# Side-chain changes in a minibinder against GldD

The target was GldD, a bacterial lipoprotein involved in gliding motility, and the binder was a helical protein of 82 residues.

Target sequence: MKYYFFILFLVLAISSCSTSEDYAPKPRGYFRIEFPKKSYQLFTNQTPYSFEYPKYAKMYLDSANGNQPNWYNLTFPQFNARLHISYYPINSKQEFDKLVEDSRKLAFKHTVKATGIDEGLIKIPENKVYGIFYTIEGNTASSSQFLLTDSTKHFLRASLYFNEKPKEDSIQPIIKFIKTDIDRMIKTLKWSNN

Starting binder sequence: MALGEVLDELARARSPDEVLRRIARVLRDPASERVLRSALSVYLSQSPPEVIEYFRRRFPSAARKDSKEAFIDAIVEEIARR

A model of the two together, with the target as the first chain:
């Protein structure tokens, strides 16, 4: 009867191997990126600024910071990204100086090393738009920050955030695509008094 | 001084020594120190390695700082002490 014991034991071993392996999908970083057509529309909503932004994106008032009527999120739904826009009226030279310094401190706060940041000049004198564009390298949630100002009345700060950070190889085409939209925003930005 | 004005002032310099003199001129108004820190940071970011090395040799205490931010701050602080 040892032959029947061996066969019975083998059948039980096969039955215990019927547990499925964990094949949980890993979709992050494997998505094909579909890029929308570039088409632009004007943002103006009684704000002290106006600019053009892409029709595939959406402007939402920033409700997370209380009653801030000039603070917005420009959302990029298919990229799970947003450009957070904060606005500060300038009431003194001291306020202007602090706003510029705060922007520099914010940009450098998220660097991995001293060499993980690139700084570019923004200069559009015909619109009184001056600023600095920060490109941040490393493992931060924000890869781009910039400030725009006329140095006297208006100060705008913006930061690009990803809600779910894609893998580095996947994020670079998205950043390049959004950078075109940011460049359009900056080139078309106009200040308004009141 | 406005940010653009400080950047233009630094960009007109034909040598690193002239950059230092222009920094000192801007710092005659203490309220311009913070704008100058940002303007100098942009200027050096766009400068060739020879200019960056000139500042490292000229400001050895600043060159020992562990970040670009601290390097810029130390340069401005040293010039402002004078």
């Amino acid at each position: 009867m040892k032959y029947y014991f061996f066969i019975l034991f083998l059948v039980l071993a096969i039955s215990s191997c019927s547990t499925s392996e964990d094949y949980a999908p890993k979709p992050r970083g494997y998505f094909r990126i579909e890029f929308p057509k570039k088409s632009y529309q004007l943002f103006t909503n009684q704000t002290p600024y106006s600019f053009e932004y892409p029709k595939y994106a959406k402007m939402y008032l920033d409700s997370a910071n209380g009653n801030q009527p000039n603070w917005y999120n420009l959302t990029f739904p298919q990229f799970n990204a947003r450009l957070h826009i904060s606005y500060y009226p300038i009431n003194s030279k001291q306020e202007f100086d602090k706003l510029v310094e705060d922007s520099r401190k914010l940009a450098f706060k998220h660097t991995v090393k001293a060499t993980g940041i690139d700084e570019g000049l923004i200069k559009i004198p015909e619109n009184k738009v001056y600023g600095i564009f920060y490109t941040i390298e490393g493992n931060t949630a924000s890869s781009s920050q910039f400030l725009l100002t006329d140095s006297t009345k208006h100060f705008l700060r913006a930061s690009l955030y990803f809600n779910e950070k894609p893998k580095e190889d996947s994020i670079q085409p998205i950043i390049k695509f959004i950078k075109t939209d940011i460049d359009r925003m900056i080139k078309t930005l106009k200040w308004s008094n009141n | 001084m406005a940010l653009g004005e400080v950047l233009d002032e630094l960009a007109r310099a034909r040598s690193p020594d002239e950059v230092l003199r222009r920094i000192a001129r801007v710092l005659r108004d203490p309220a311009s120190e913070r704008v100058l820190r940002s303007a100098l940071s942009v200027y050096l970011s766009q400068s060739p390695p020879e200019v960056i090395e000139y500042f490292r040799r000229r400001f050895p205490s600043a060159a020992r700082k562990d970040s670009k931010e601290a390097f810029i701050d130390a340069i401005v602080e040293e010039i402002a002490r004078r």

The site on GldD combined a helical surface, running from Lys93 to Phe108, with strands bearing Glu119, Leu121, Lys123 and Ile132. It thus mixed hydrophobic and charged side chains. Each candidate was made from, and compared with, the best design up to that point, called the parent. All structures and binding effects were computed rather than measured, and may be mistaken.

## 1. Q46N and K68A

Binder Gln46, in helix 3, grazed target residues Glu119 to Leu121. Binder Lys68, in helix 6, lay against target Phe108 and formed a salt bridge with Glu119. With both shortened, predicted binding was much weaker. No reliable pose emerged. Loss of the salt bridge may have contributed, but the two changes were not separated.

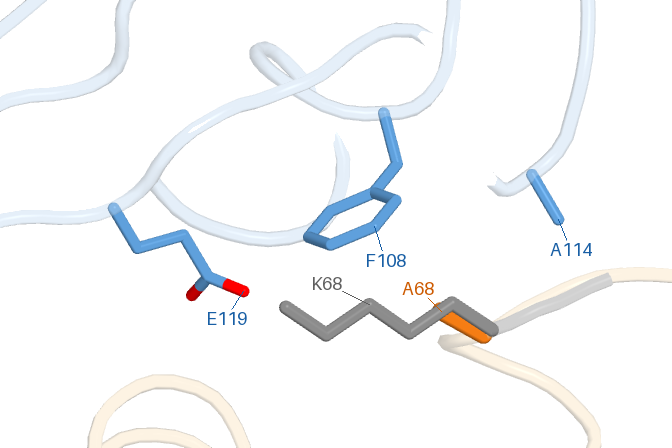
K68A overlaid on the parent's pose, with the old side chain in gray, the new one in orange and target Phe108, Ala114 and Glu119 in blue. These views use one predicted model apiece and draw its polar contacts as dashes; the text goes by what most predictions agree on, which may be fewer bonds.

## 2. R37M

Arg37, in binder helix 3, made only glancing contact with target Glu101 and Arg104. Methionine was computed to be highly unfavorable. The binder could not be placed with confidence. Arginine may have offered charge complementarity near Glu101, although its sparse contacts did not explain so large an effect.

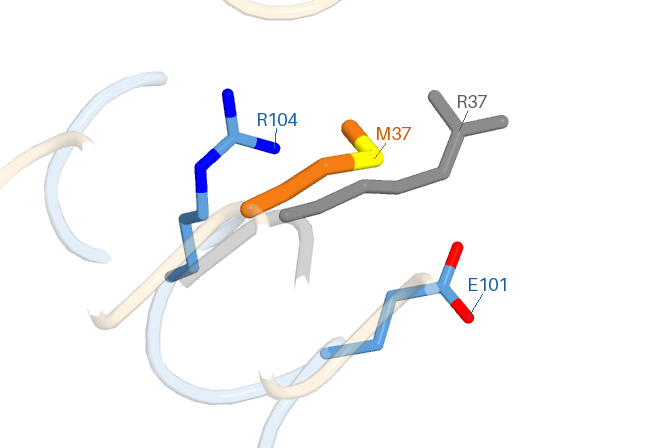
R37M beside target Glu101 and Arg104.

## 3. E69T

Glu69, in binder helix 6, paired with target Lys105 and rested on Phe108. The predicted effect of threonine was strongly negative. The complex had no dependable geometry, perhaps because a short, neutral, branched residue supplied neither the reach nor the charge of glutamate.

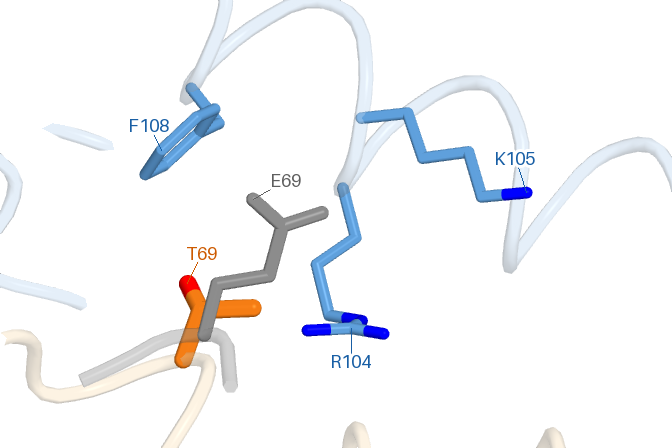
E69T with target Arg104, Lys105 and Phe108.

## 4. L7Q and A31G

Leu7, in binder helix 1, sat against target Leu121, while Ala31, in a binder loop, brushed target Lys93 and Asp97. The modelled interaction became much stronger, and this candidate became the parent.

Gln7 kept the Leu121 contact and added a hydrogen bond to the backbone of target Gly131, while the Gly31 backbone bonded to Lys93. Binder Leu3 gained a hydrogen bond from its backbone to target Ser151 and lost contact with Ile132. Glutamine can pack through its methylenes while bonding through its amide, and glycine allows a loop more backbone conformations. The added bonds probably helped, but neither change could be credited alone.

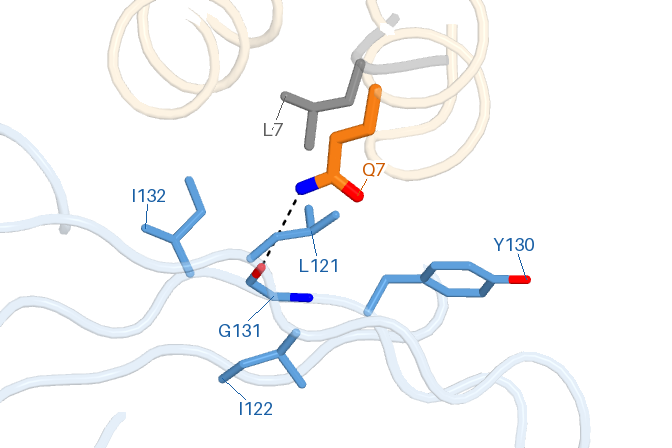
L7Q among target Leu121, Ile122, Tyr130, Gly131 and Ile132.

## 5. V42A

Val42, in binder helix 3, contacted target Glu119, Leu121 and Ile132. Alanine was predicted to stabilize the complex and was carried forward. Ala42 still reached Leu121 and Ile132. Elsewhere, binder Arg34 gained a salt bridge to target Glu101, and binder Val35 lost contact with target Asp97. The smaller, helix-favoring residue may have let helix 3 settle more comfortably against the strands.

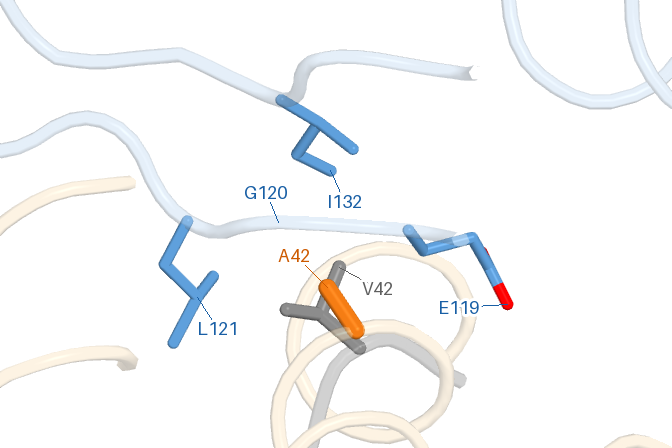
V42A facing target Glu119, Gly120, Leu121 and Ile132.

## 6. A2T

Ala2, near the binder's amino terminus, scarcely reached target Ser151. With threonine, predicted binding was stronger, giving a new parent. Thr2 packed against Ser151, suggesting that its extra bulk filled a little space at the edge of the interface.

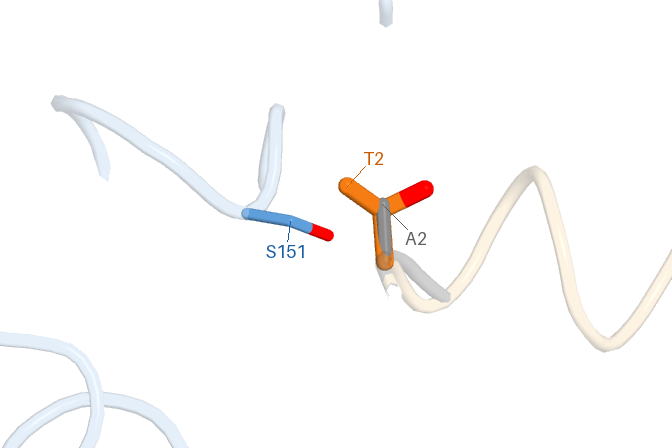
A2T next to target Ser151.

## 7. S38T and E69H

Ser38, in binder helix 3, lightly touched target Val100, Arg104 and Ile132. In this parent, binder Glu69 rested on target Phe108 and hydrogen-bonded through its own backbone to Arg104. Together the changes were computed to be very unfavorable. No trustworthy pose was obtained. Crowding at position 38 or loss of the acid at 69 could each have been responsible, the latter agreeing with E69T.

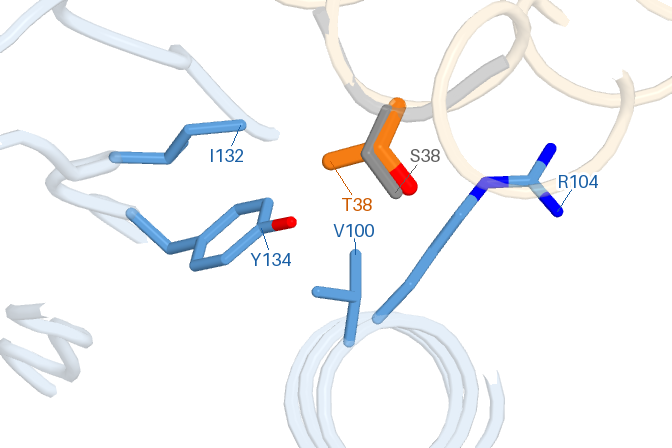
S38T with target Val100, Arg104, Ile132 and Tyr134.

## 8. S38D

Binder Ser38, with its marginal contacts to target Val100, Arg104 and Ile132, was next changed alone. Aspartate was predicted to destabilize the complex severely. The binder's placement became uncertain. Despite the nearby arginine, a larger, charged group was probably hard to accommodate beside two hydrophobic side chains.

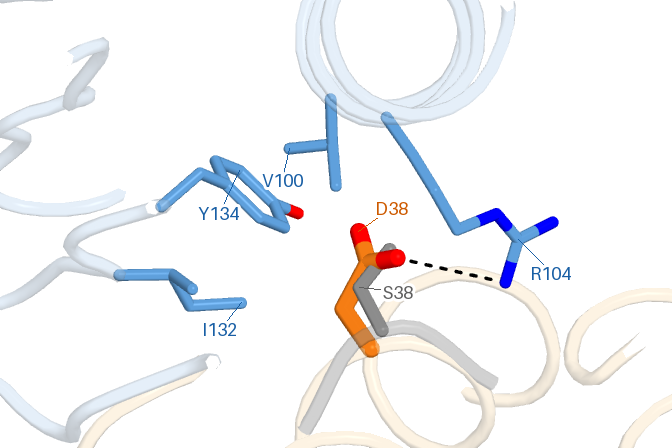
S38D near target Val100, Arg104, Ile132 and Tyr134.

## 9. L3W

Leu3, in binder helix 1, lay against target Tyr130 and Gly131, and its backbone bonded to Ser151. Tryptophan made the modelled interaction far weaker. No convincing arrangement remained, possibly because the indole ring was too large for the space leucine had occupied.

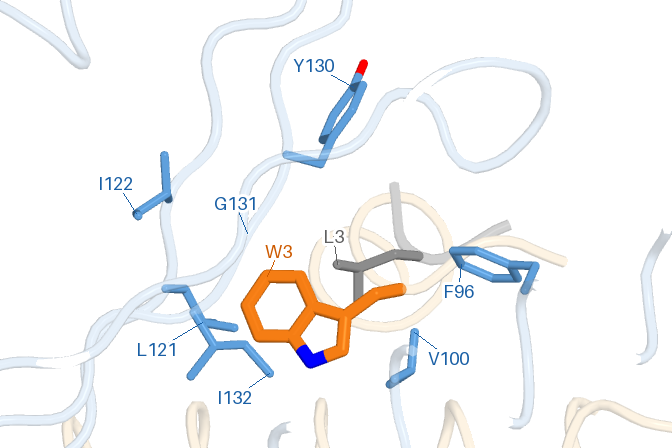
L3W overlaid on the parent's pose, among target residues including Phe96, Tyr130, Gly131 and Ile132.

## 10. V35M

Val35, in binder helix 3, touched target Phe96. The predicted effect of methionine was negative. Met35 kept that contact, but binder Gln46 lost its packing against target Gly120 and its hydrogen bond to the Leu121 backbone. The longer side chain may have shifted the helix enough to disturb contacts three turns away.

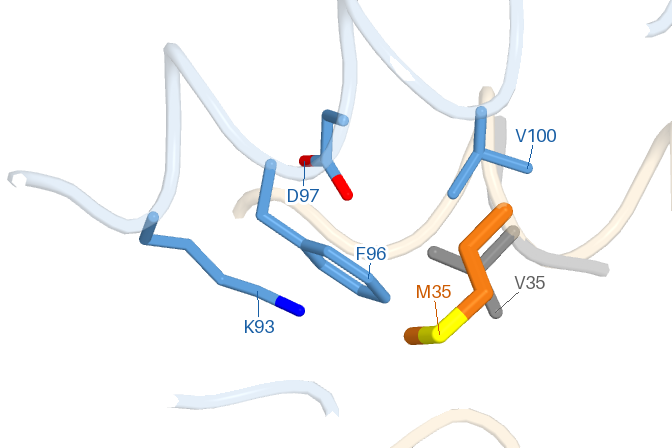
V35M with target Lys93, Phe96, Asp97 and Val100.

## 11. K68D

Binder Lys68 lay along target Phe108, hydrogen-bonded to the Ile117 backbone and formed a salt bridge with Glu119. Predicted binding was weaker after the charge reversal. Asp68 retained only a faint contact with Phe108, and binder Gln46 lost its bond to target Leu121. The likely cause was the removal of lysine's polar contacts and most of its packing.

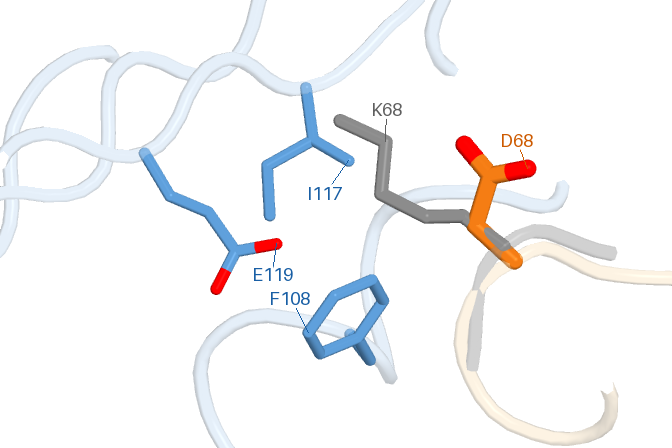
K68D beside target Phe108, Ile117 and Glu119.

## 12. G4V

Gly4, in binder helix 1, skimmed target Tyr130 and Ser151. Valine left predicted binding essentially unchanged, and the parent was retained. Val4 packed against Tyr130, while binder Leu3 gave up its contacts with target Tyr130, Gly131 and Ser151. Binder Thr2 and Leu3 now met target Phe96, and the backbone of binder Met1 bonded to target Lys93. Gains and losses in this rearranged terminus apparently cancelled.

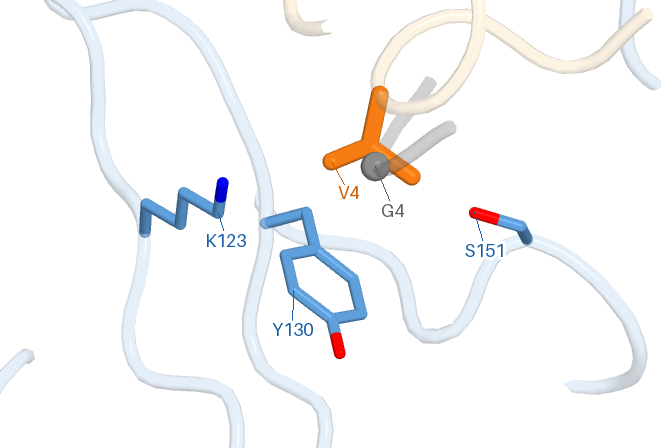
G4V with target Lys123, Tyr130 and Ser151.

## 13. S45K

Ser45, in binder helix 3, sat against target Glu119 and hydrogen-bonded to its backbone. Lysine was computed to be strongly unfavorable. It contacted target Asp118 instead. Binder Ala42 exchanged target Ile132 for Gly120, and binder Lys68 came away from target Phe108. A long side chain probably could not replace serine's short-range bond and disturbed the surrounding fit.

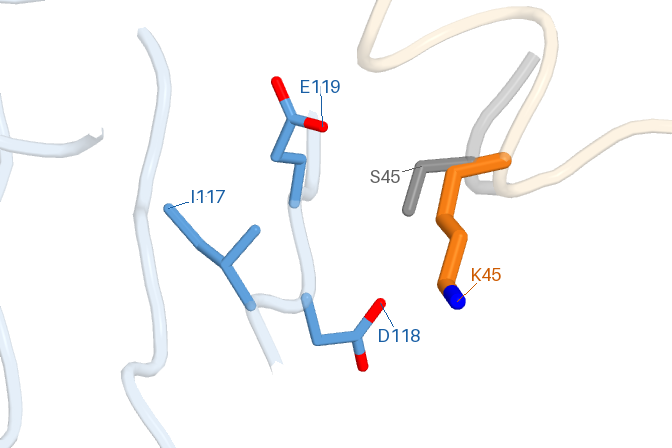
S45K alongside target Ile117, Asp118 and Glu119.

## 14. K68I

Isoleucine replaced binder Lys68, which engaged target Phe108, Glu119 and the Ile117 backbone. The modelled interaction weakened sharply. No pose could be assigned reliably, suggesting that hydrophobicity alone could not stand in for lysine's reach and amino group. The contacts did not explain why isoleucine fared worse than aspartate.

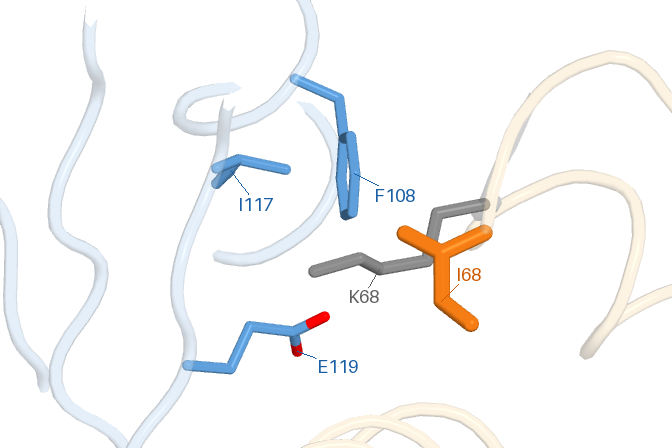
K68I with target Phe108, Ile117 and Glu119.

## 15. S41N and Q46M

In binder helix 3, Ser41 hydrogen-bonded to target Glu119, while Gln46 touched target Gly120 and bonded to the Leu121 backbone. The pair of changes was predicted to destabilize the complex greatly. The binding geometry was left unresolved. Methionine lacks glutamine's amide, and asparagine may have fitted poorly in serine's place, but their separate effects were unknown.

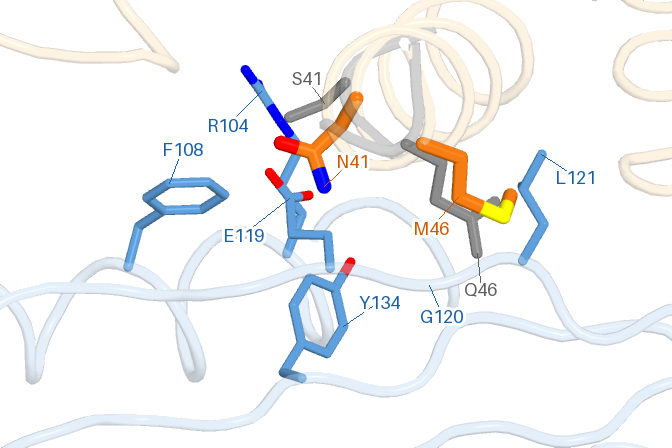
S41N and Q46M overlaid on the parent's pose, with target residues including Glu119, Gly120 and Leu121.

## Final design and preferences of the site

The best design was candidate 6, which carried A2T, L7Q, A31G and V42A. Its predicted binding was much stronger than that of the starting design, and its interface was modelled with confidence.

Final binder sequence: MTLGEVQDELARARSPDEVLRRIARVLRDPGSERVLRSALSAYLSQSPPEVIEYFRRRFPSAARKDSKEAFIDAIVEEIARR

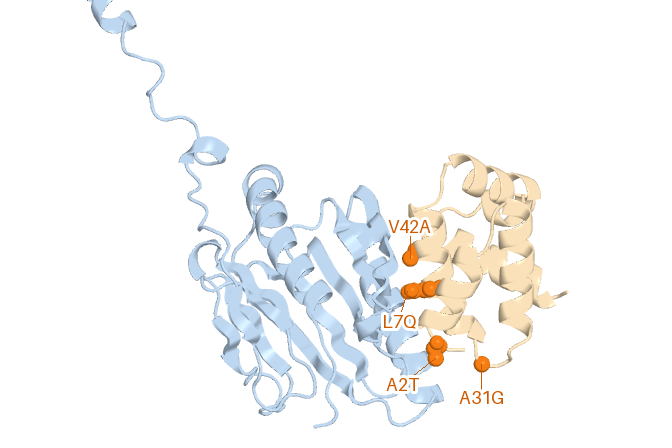
The final complex, with the target in pale blue, the binder in pale orange and side chains that differ from the start as orange spheres.

The predictions favored a binder whose polar side chains reached the backbone of the target's strands. Binder Gln7 bonded to target Ile122 and Gly131, Ser45 to target Glu119, Gln46 to target Leu121, and Lys68 to target Ile117. Lysine suited position 68 because it could also pack against target Phe108 and pair with Glu119, a partner of binder Ser41 as well. Further salt bridges joined binder Asp8, Arg34 and Asp73 to target Lys123, Glu101 and Arg104, respectively, although those positions were never varied.

Along binder helix 3, the models preferred compact residues: valine at 35, serine at 38 and 45, and alanine at 42. They also favored threonine at 2, leucine at 3, arginine at 37 and glutamate at 69, with Gln7 and Gly31 supported only as a pair. Position 4 tolerated valine. The changes to avoid, by these predictions, were added bulk at 3 or 35, an acid at 38, a long basic residue at 45, and removal or reversal of the charges at 37, 68 and 69.